# Helix Against Helix: A Minibinder for the P19–R30 Surface of PurS

The target is PurS, a subunit of phosphoribosylformylglycinamidine synthase from an unclassified *Synechococcus*; the enzyme acts in purine biosynthesis. The site centers on a target helix running from P19 to R30, flanked by the loop R13–D18 and a second loop holding N71, V73 and I74. It poses a mixed chemical problem. Proline, alanines, valines and leucine offer shallow nonpolar surface, E22 and R30 bring opposite charges, and the loops expose backbone groups that can form hydrogen bonds.

Every structure and outcome below was computed, and no experiment stands behind any of them.

Target sequence: MPRFHARVLVSLRPSVLDPAGEATRAASSRLGVEGVNRLRIGKAVELEIEAADADTARSRVELLSDRLLANPVIENWEMELSEIPANGTGQSA

The starting binder is a 67-residue helical minibinder. Its helices 2, 3 and 4, with the loops beside them, face the target.

Starting design: SEIERAFERFLGGLSEDELRRLRRHYSDEYFEEALEQAEELAEEDEDAFEYALSYYFDAFRWAIRNF

Backbone model:
Amino acid sequence: MPRFHARVLVSLRPSVLDPAGEATRAASSRLGVEGVNRLRIGKAVELEIEAADADTARSRVELLSDRLLANPVIENWEMELSEIPANGTGQSA
Amino acid sequence: SEIERAFERFLGGLSEDELRRLRRHYSDEYFEEALEQAEELAEEDEDAFEYALSYYFDAFRWAIRNF
Repeated sequence: MPRFHARVLVSLRPSVLDPAGEATRAASSRLGVEGVNRLRIGKAVELEIEAADADTARSRVELLSDRLLANPVIENWEMELSEIPANGTGQSA
Repeated sequence: SEIERAFERFLGGLSEDELRRLRRHYSDEYFEEALEQAEELAEEDEDAFEYALSYYFDAFRWAIRNF
């Protein structure tokens, strides 16, 4: 069964306040880091999944993203998917 | 409103030191914006507003602990 690696980035909708991001921005200014005008915090979720093909893997990760990984009222998500190379490559003709 | 009471309970549960730490990061206006946004979200989705409100309070607590 093919294996896939997915990275799902979950972030707040731009219009939603990000109190953790604002606290971090304020703290960065106190450290002397200049020029940080906007700071937003999100989650990176990485997973591995077995599926017959990439379309199936994508659909399953999309379902996870919509139902479990993100709250659709306040968060967006985006995803990257790649196939994990098979171990061992014994060949015979 | 129920949302106003939730904010009052959250702030009332903080010590004076915790309030001082919180106010280093957030103006009174920022709290007013958060309250207004929670009310807007409640109008959009009654079930989801409690999640958004909990998210705000968790973030406030995180700021107190870390900064």

Each design below was built on the best one so far, called the template.

## H25->M/Y30->I/A48->M

In the starting design, binder H25 in helix 2 packed on target A23 and hydrogen-bonded to R30. Y30, in helix 3, lay against target L17, P19 and E22, while A48 in helix 4 touched V73. As long as these three mutations were included, the binder was predicted to underperform the template by a wide margin. The template stayed unchanged. The model gave no reliable placement, so no new contacts can be read. Losing the aromatic ring at 30 may have contributed, but the three effects cannot be separated.

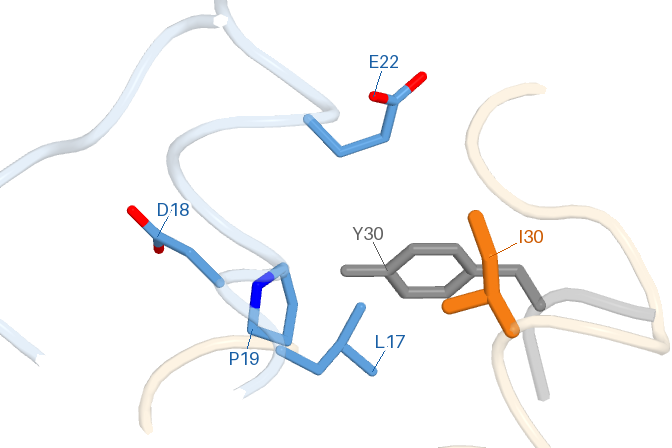
Y30->I, with the old side chain in gray, the new one in orange and target residues L17, D18, P19 and E22 in blue. Dashes in these pictures mark polar contacts in a single prediction; the text goes by what most predictions agree on, which may be fewer bonds.

## Y26->F/Y30->K/A34->E

Binder Y26, in the loop before helix 3, hydrogen-bonded to the backbone of target P19 and packed on P19 and E22. Y30 covered L17, P19 and E22, and A34 in helix 3 only grazed L17. Predicted affinity after Y26->F/Y30->K/A34->E stood far below that of the template, which was kept. The interface could not be modelled with confidence. Phenylalanine lacks the hydroxyl of tyrosine, so a lost polar contact at 26 is one plausible cause among three changes.

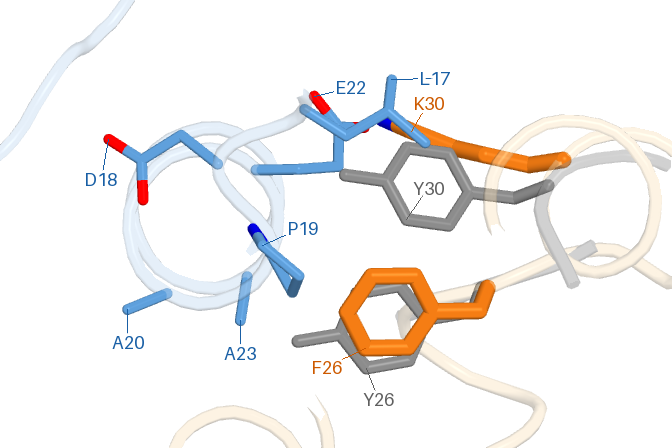
Y26->F and Y30->K, laid onto the earlier design's pose, near target P19, E22 and L17.

## Q37->G/A48->V/Y55->W

Binder Q37 in helix 3 hydrogen-bonded to the backbone of target S15 and L17 and packed on V16. In helix 4, A48 met V73 and Y55 met L12. The Q37->G/A48->V/Y55->W mutations were predicted to compromise affinity severely, and none was carried forward. No trustworthy set of contacts emerged. Glycine has no side chain with which to replace glutamine's hydrogen bonds, which probably hurt, though the larger residues at 48 and 55 may share the blame.

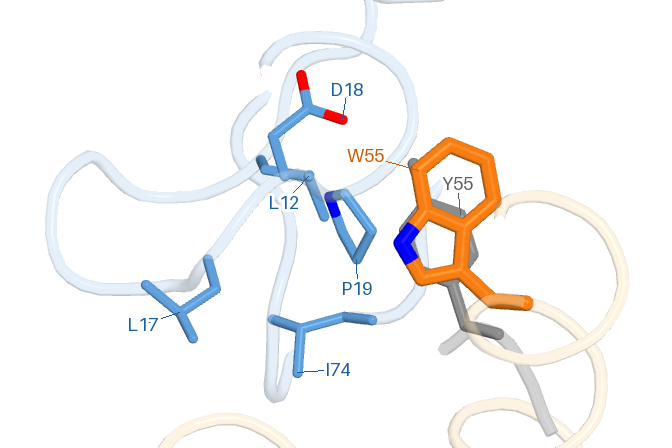
Y55->W beside target L12, L17, P19 and I74.

## D45->L/A59->W

Binder D45, in the loop before helix 4, made slight contact with target V73. A59 in helix 4 packed on P19 and A20. As long as D45->L/A59->W was included, the design was predicted to fall far short of the template, which remained in place. Its binding pose was too uncertain to interpret. Tryptophan is much larger than alanine, so crowding against P19 and A20 is a reasonable suspicion, but D45->L changed at the same time.

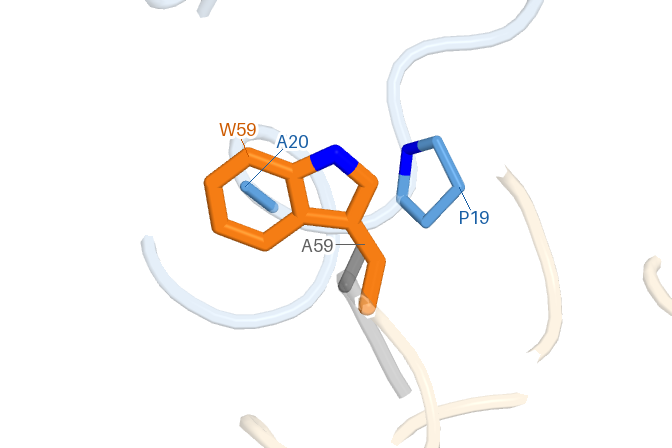
A59->W facing target P19 and A20.

## Y51->S/A59->G

Both mutations lie in binder helix 4. Y51 packed on target N71 and I74, and A59 on P19 and A20. Predicted affinity after Y51->S/A59->G stood above that of the template, a plain gain, and both changes were carried forward. S51 now hydrogen-bonded to N71, while G59 made only light contact with P19 and A20. Elsewhere, binder L41 lost its packing on I74. The small polar serine probably suited N71, but the pair cannot be credited separately.

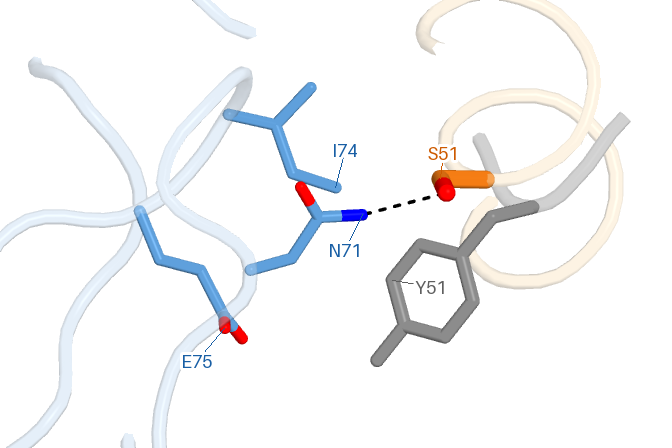
Y51->S near target N71, I74 and E75.

## E33->R/Y55->F

Binder E33 in helix 3 touched target L17 lightly. Y55 in helix 4 now packed on both L12 and I74. The E33->R/Y55->F mutations were predicted to spare affinity, leaving the design about level with the template. Neither was adopted. R33 packed on L17, and F55 kept L12 and I74 while adding P19. Phenylalanine preserves the aromatic ring, which may be why the swap at 55 was tolerated; the extra contacts brought no clear predicted benefit.

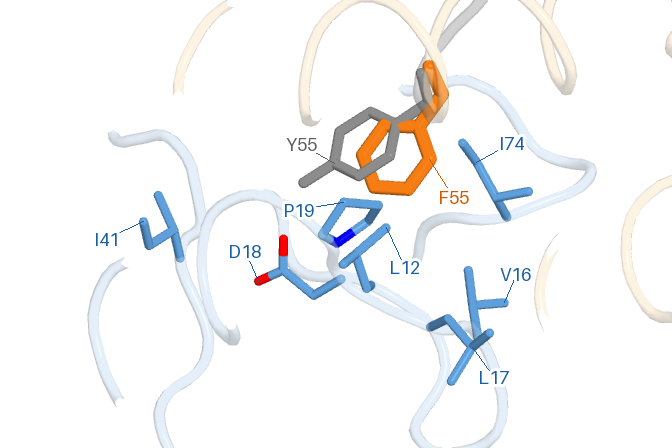
Y55->F among target L12, P19 and I74.

## Y26->E/Y30->I/A52->P

Binder Y26 still hydrogen-bonded to the backbone of target P19 and packed on P19, E22 and A23. Y30 covered L17, P19 and E22, and A52 in helix 4 brushed I74. As long as Y26->E/Y30->I/A52->P was included, the binder was predicted to trail the template by a large margin, so the template stood. The model settled on no dependable interface. Proline within a helix tends to disrupt it, and E26 would bring a negative charge near target E22; either could have contributed.

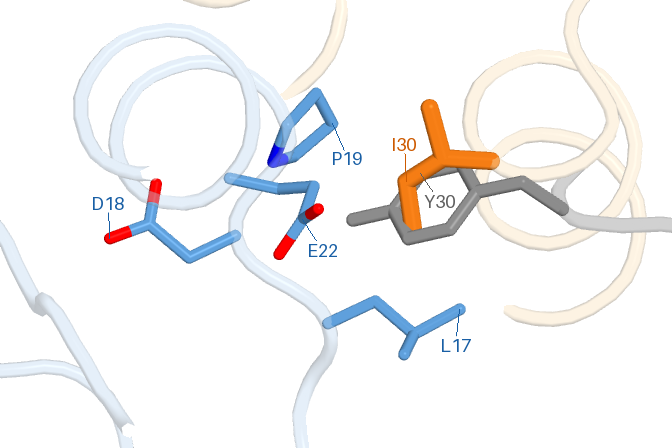
Y30->I beside target L17, D18, P19 and E22.

## L41->A/A48->V

Binder L41 in helix 3 had no steady target contact in this template. A48 in helix 4 packed on V73. Predicted affinity after L41->A/A48->V stood far below that of the template, and neither mutation was kept. The pose was again unreliable. The earlier contacts do not explain so large a predicted loss, and the two mutations were not tested apart.

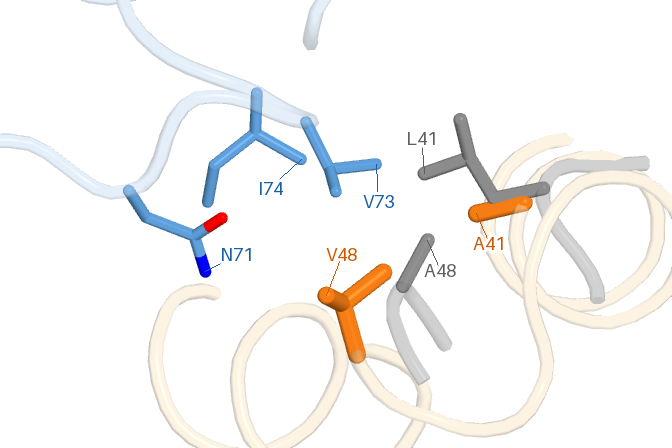
L41->A and A48->V, laid onto the earlier design's pose, near target N71, V73 and I74.

## Y26->H/Q37->R/Y55->S

Binder Y26 hydrogen-bonded to the backbone of target P19 and packed on P19, E22 and A23. Q37 hydrogen-bonded to the backbone of S15 and L17 and packed on V16, while Y55 packed on L12 and I74. The Y26->H/Q37->R/Y55->S mutations were predicted to boost affinity, a plain gain, and all three joined the template. H26 reproduced every listed contact of Y26. R37 packed on L17 without the old hydrogen bonds, and S55 barely reached L12 and I74. Binder E33, S51 and Y56 gained packing on L17, I74 and V16 respectively. Histidine, both aromatic and polar, likely suited position 26.

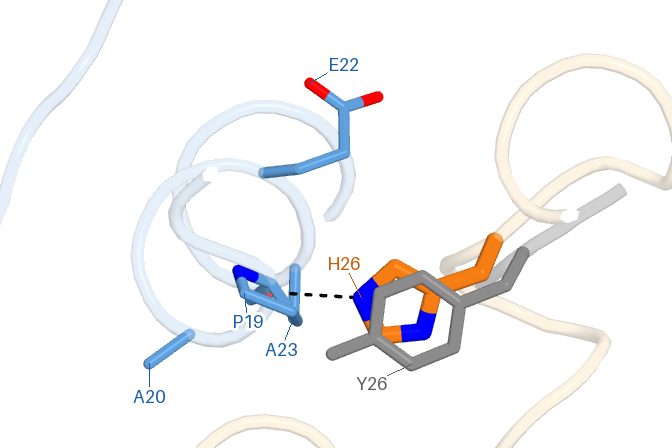
Y26->H near target P19, E22 and A23.

## R24->Y/E33->M/S55->K

Binder R24, in helix 2, packed on target R30, and its backbone hydrogen-bonded to the same residue. E33 packed on L17, and S55 lightly touched L12 and I74. As long as R24->Y/E33->M/S55->K was included, the design was predicted to underperform the template heavily. The template did not change. Y24 and M33 retained the contacts of their predecessors, and K55 even gained packing on L12 and I74. The contacts therefore do not explain the predicted loss.

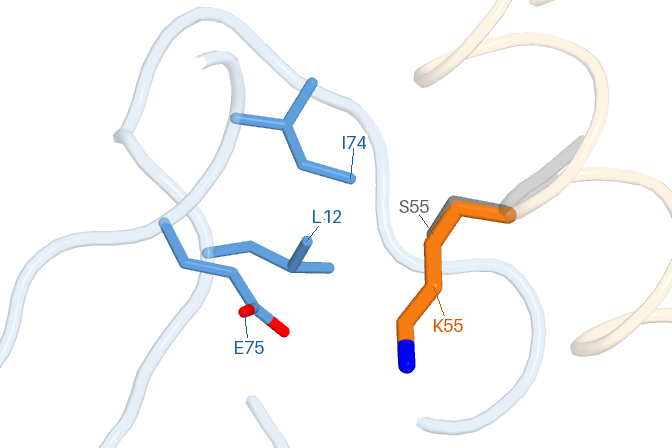
S55->K near target L12, I74 and E75.

## R37->N/Y56->F

Binder R37 packed on target L17. Y56 in helix 4 packed on V16, L17 and P19 and hydrogen-bonded to the backbone of L17. Predicted affinity after R37->N/Y56->F stood plainly above that of the template, and both mutations were carried forward. N37 hydrogen-bonded to the backbone of S15 and L17 while still packing on L17. F56 kept L17 and P19 but gave up V16 and the hydrogen bond. Binder L41 now packed on V16, and E44 formed a salt bridge with R13, while E33 lost its packing on L17. The short polar amide at 37 probably helped by engaging the exposed backbone.

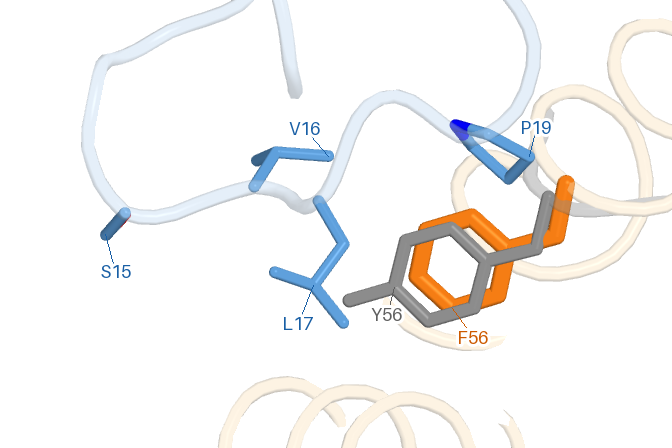
R37->N's partner mutation Y56->F near target V16, L17 and P19.

## D47->E/F56->W/G59->K

All three sites lie in binder helix 4. D47 grazed target V73, F56 packed on L17 and P19, and G59 lightly touched P19 and A20. The D47->E/F56->W/G59->K mutations were predicted to compromise affinity greatly, and the template was retained. W56 packed on V16 and hydrogen-bonded to the backbone of L17, and K59 packed on L12 and P19. But S51 lost both its hydrogen bond to N71 and its packing on I74, and H26 lost A23. The bulkier side chains may have shifted the interface, although A52 gained packing on V73.

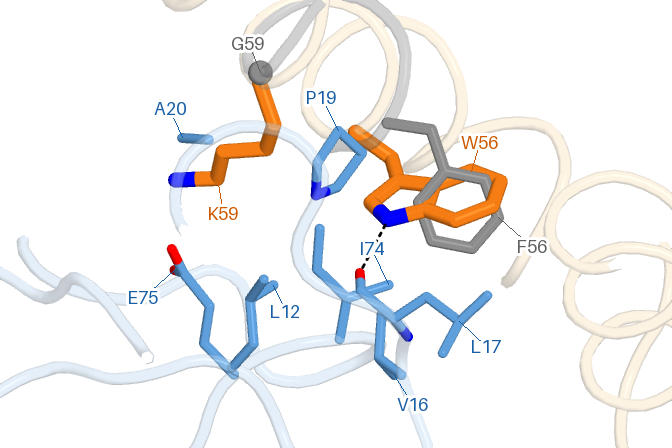
F56->W and G59->K, with the old binder laid onto the new pose, near target L12, V16, L17 and P19.

## G59->N/A63->V/F67->Y

Binder G59 lightly touched target P19 and A20, and A63, also in helix 4, grazed A23. F67, near the chain's end, packed on A23, T24 and A27. As long as G59->N/A63->V/F67->Y was included, the binder was predicted to fall well behind the template, and nothing was adopted. N59 packed on P19 and A20, V63 on A20 and A23, and Y67 hydrogen-bonded to T24 but lost A23. S51 also lost I74. These losses look too small to account for the outcome, particularly as A48 gained V73 and binder R24 no longer sat close to the like-charged R30.

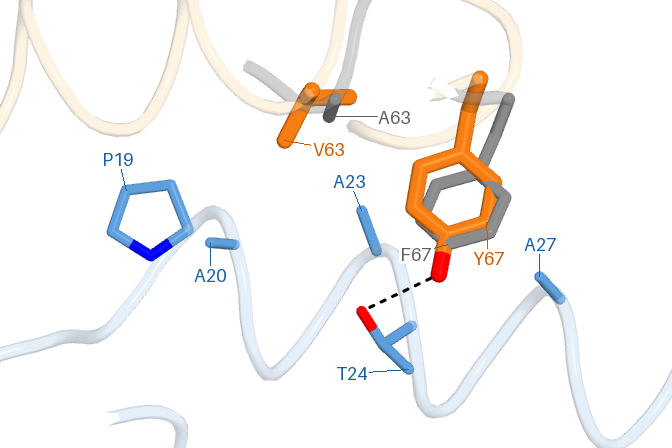
A63->V and F67->Y near target A20, A23, T24 and A27.

## H25->V/E33->R/L35->A

Binder H25 packed on target A23 and hydrogen-bonded to R30. E33 only skimmed L17, and L35 in helix 3 had no steady target contact. Predicted affinity after H25->V/E33->R/L35->A stood above that of the template, again a plain gain, and all three mutations were carried forward. V25 gave up the hydrogen bond but packed on both A23 and A26. R33 still met L17 only lightly, and A35 made no steady contact. The E44 salt bridge with R13 disappeared. Compact, nonpolar valine probably suits the alanines, though the other two changes may also matter.

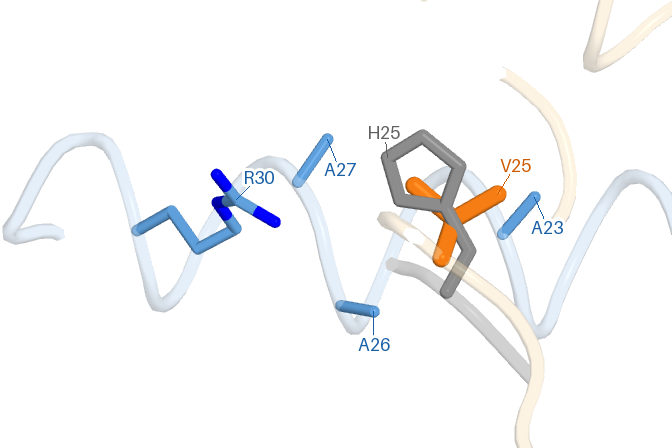
H25->V near target A23, A26, A27 and R30.

## L11->F/D45->H

Binder L11, in helix 1, had no steady target contact, and D45 made slight contact with target V73. The L11->F/D45->H mutations were predicted to spare affinity, with the design roughly level with the template. Neither was adopted. F11 remained away from the target, and H45 lost even the faint touch on V73. Such peripheral positions probably contribute little directly.

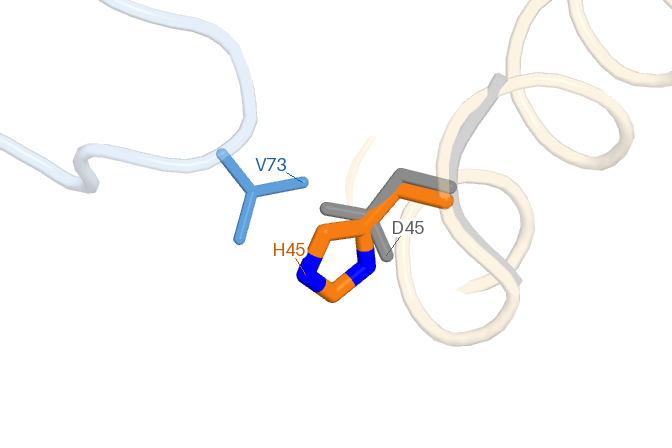
D45->H near target V73.

## R24->Q/A34->K/D47->E

Binder R24 packed on target R30, while A34 and D47 made light contact with L17 and V73. As long as R24->Q/A34->K/D47->E was included, the design was predicted to lag far behind the template, which was kept. K34 hydrogen-bonded to the backbone of L17 and packed on L17 and P19; E47 packed on V73; Q24 scarcely met R30. Meanwhile Y30 lost L17, and F56 lost both L17 and P19. The long lysine may have displaced these aromatic contacts.

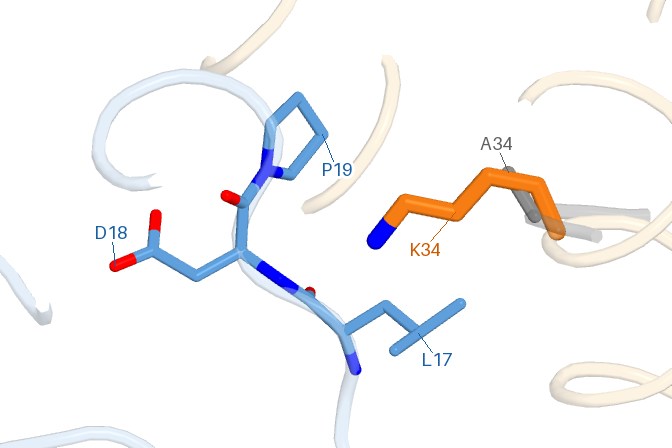
A34->K near target L17, D18 and P19.

## Y30->R/A34->P

Binder Y30 packed on target L17, P19 and E22, and A34 lightly touched L17. Predicted affinity after Y30->R/A34->P stood far below that of the template, and neither mutation was carried forward. No confident interface was recovered. Arginine lacks tyrosine's aromatic ring, and proline can disrupt a helix, so either change could be responsible.

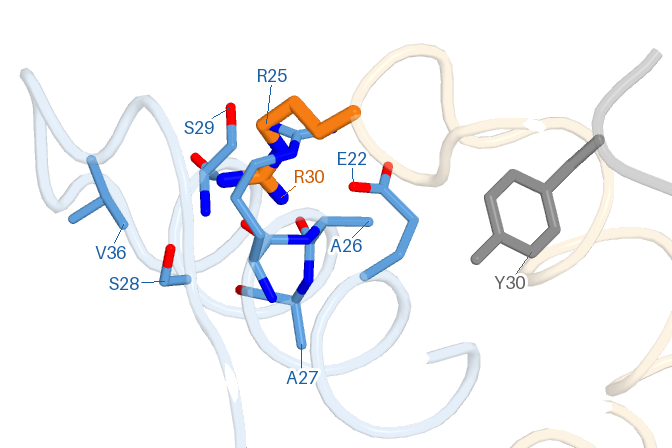
Y30->R, laid onto the earlier design's pose, near target E22, R25, A26 and A27.

## The strongest design

The best prediction belonged to the design that introduced H25->V/E33->R/L35->A. Relative to the start, it also carried Y26->H, Q37->N, Y51->S, Y55->S, Y56->F and A59->G, and it was predicted to be far better.

Final design: SEIERAFERFLGGLSEDELRRLRRVHSDEYFERAAENAEELAEEDEDAFESALSSFFDGFRWAIRNF

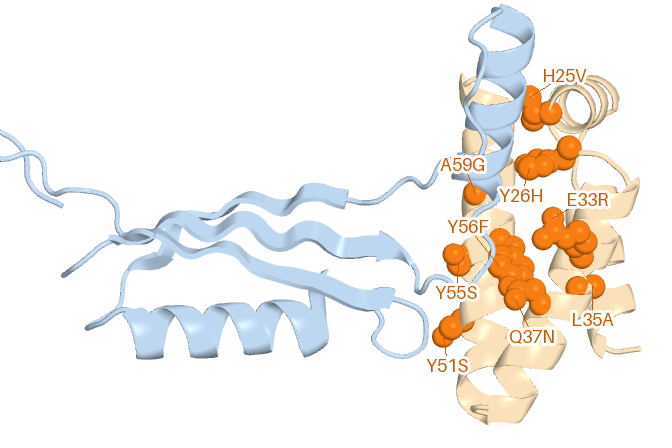
The whole final complex, with the target in pale blue, the binder in pale orange and the side chains that differ from the start as orange spheres.

## What this target wants from a binder

The predictions favor an aromatic core over target L17, P19 and E22. Y30 anchors it: isoleucine, lysine and arginine there all accompanied large predicted losses, though never alone. F56 shares L17 and P19, and F60 adds P19. Position 26 appears to want an aromatic residue that can also hydrogen-bond to the P19 backbone. Histidine appeared in an improved design, while phenylalanine and glutamate appeared in poor ones.

Around this core, small and polar groups have distinct roles. N37 reaches the backbone of S15 and L17, and S51 hydrogen-bonds to N71. V25 offers compact nonpolar packing on A23 and A26, W62 covers A20 and I41, and F67 covers A23, T24 and A27. Position 55 is more forgiving: phenylalanine was roughly neutral and serine came with a gain.

The predictions advise against bulk at 59, where glycine accompanied a gain but tryptophan, lysine and asparagine accompanied losses. They also favor keeping alanine at 34 and 48, and avoiding proline within the helices. Because the mutations came in groups, these remain tendencies rather than isolated effects. More contacts alone did not ensure a better prediction.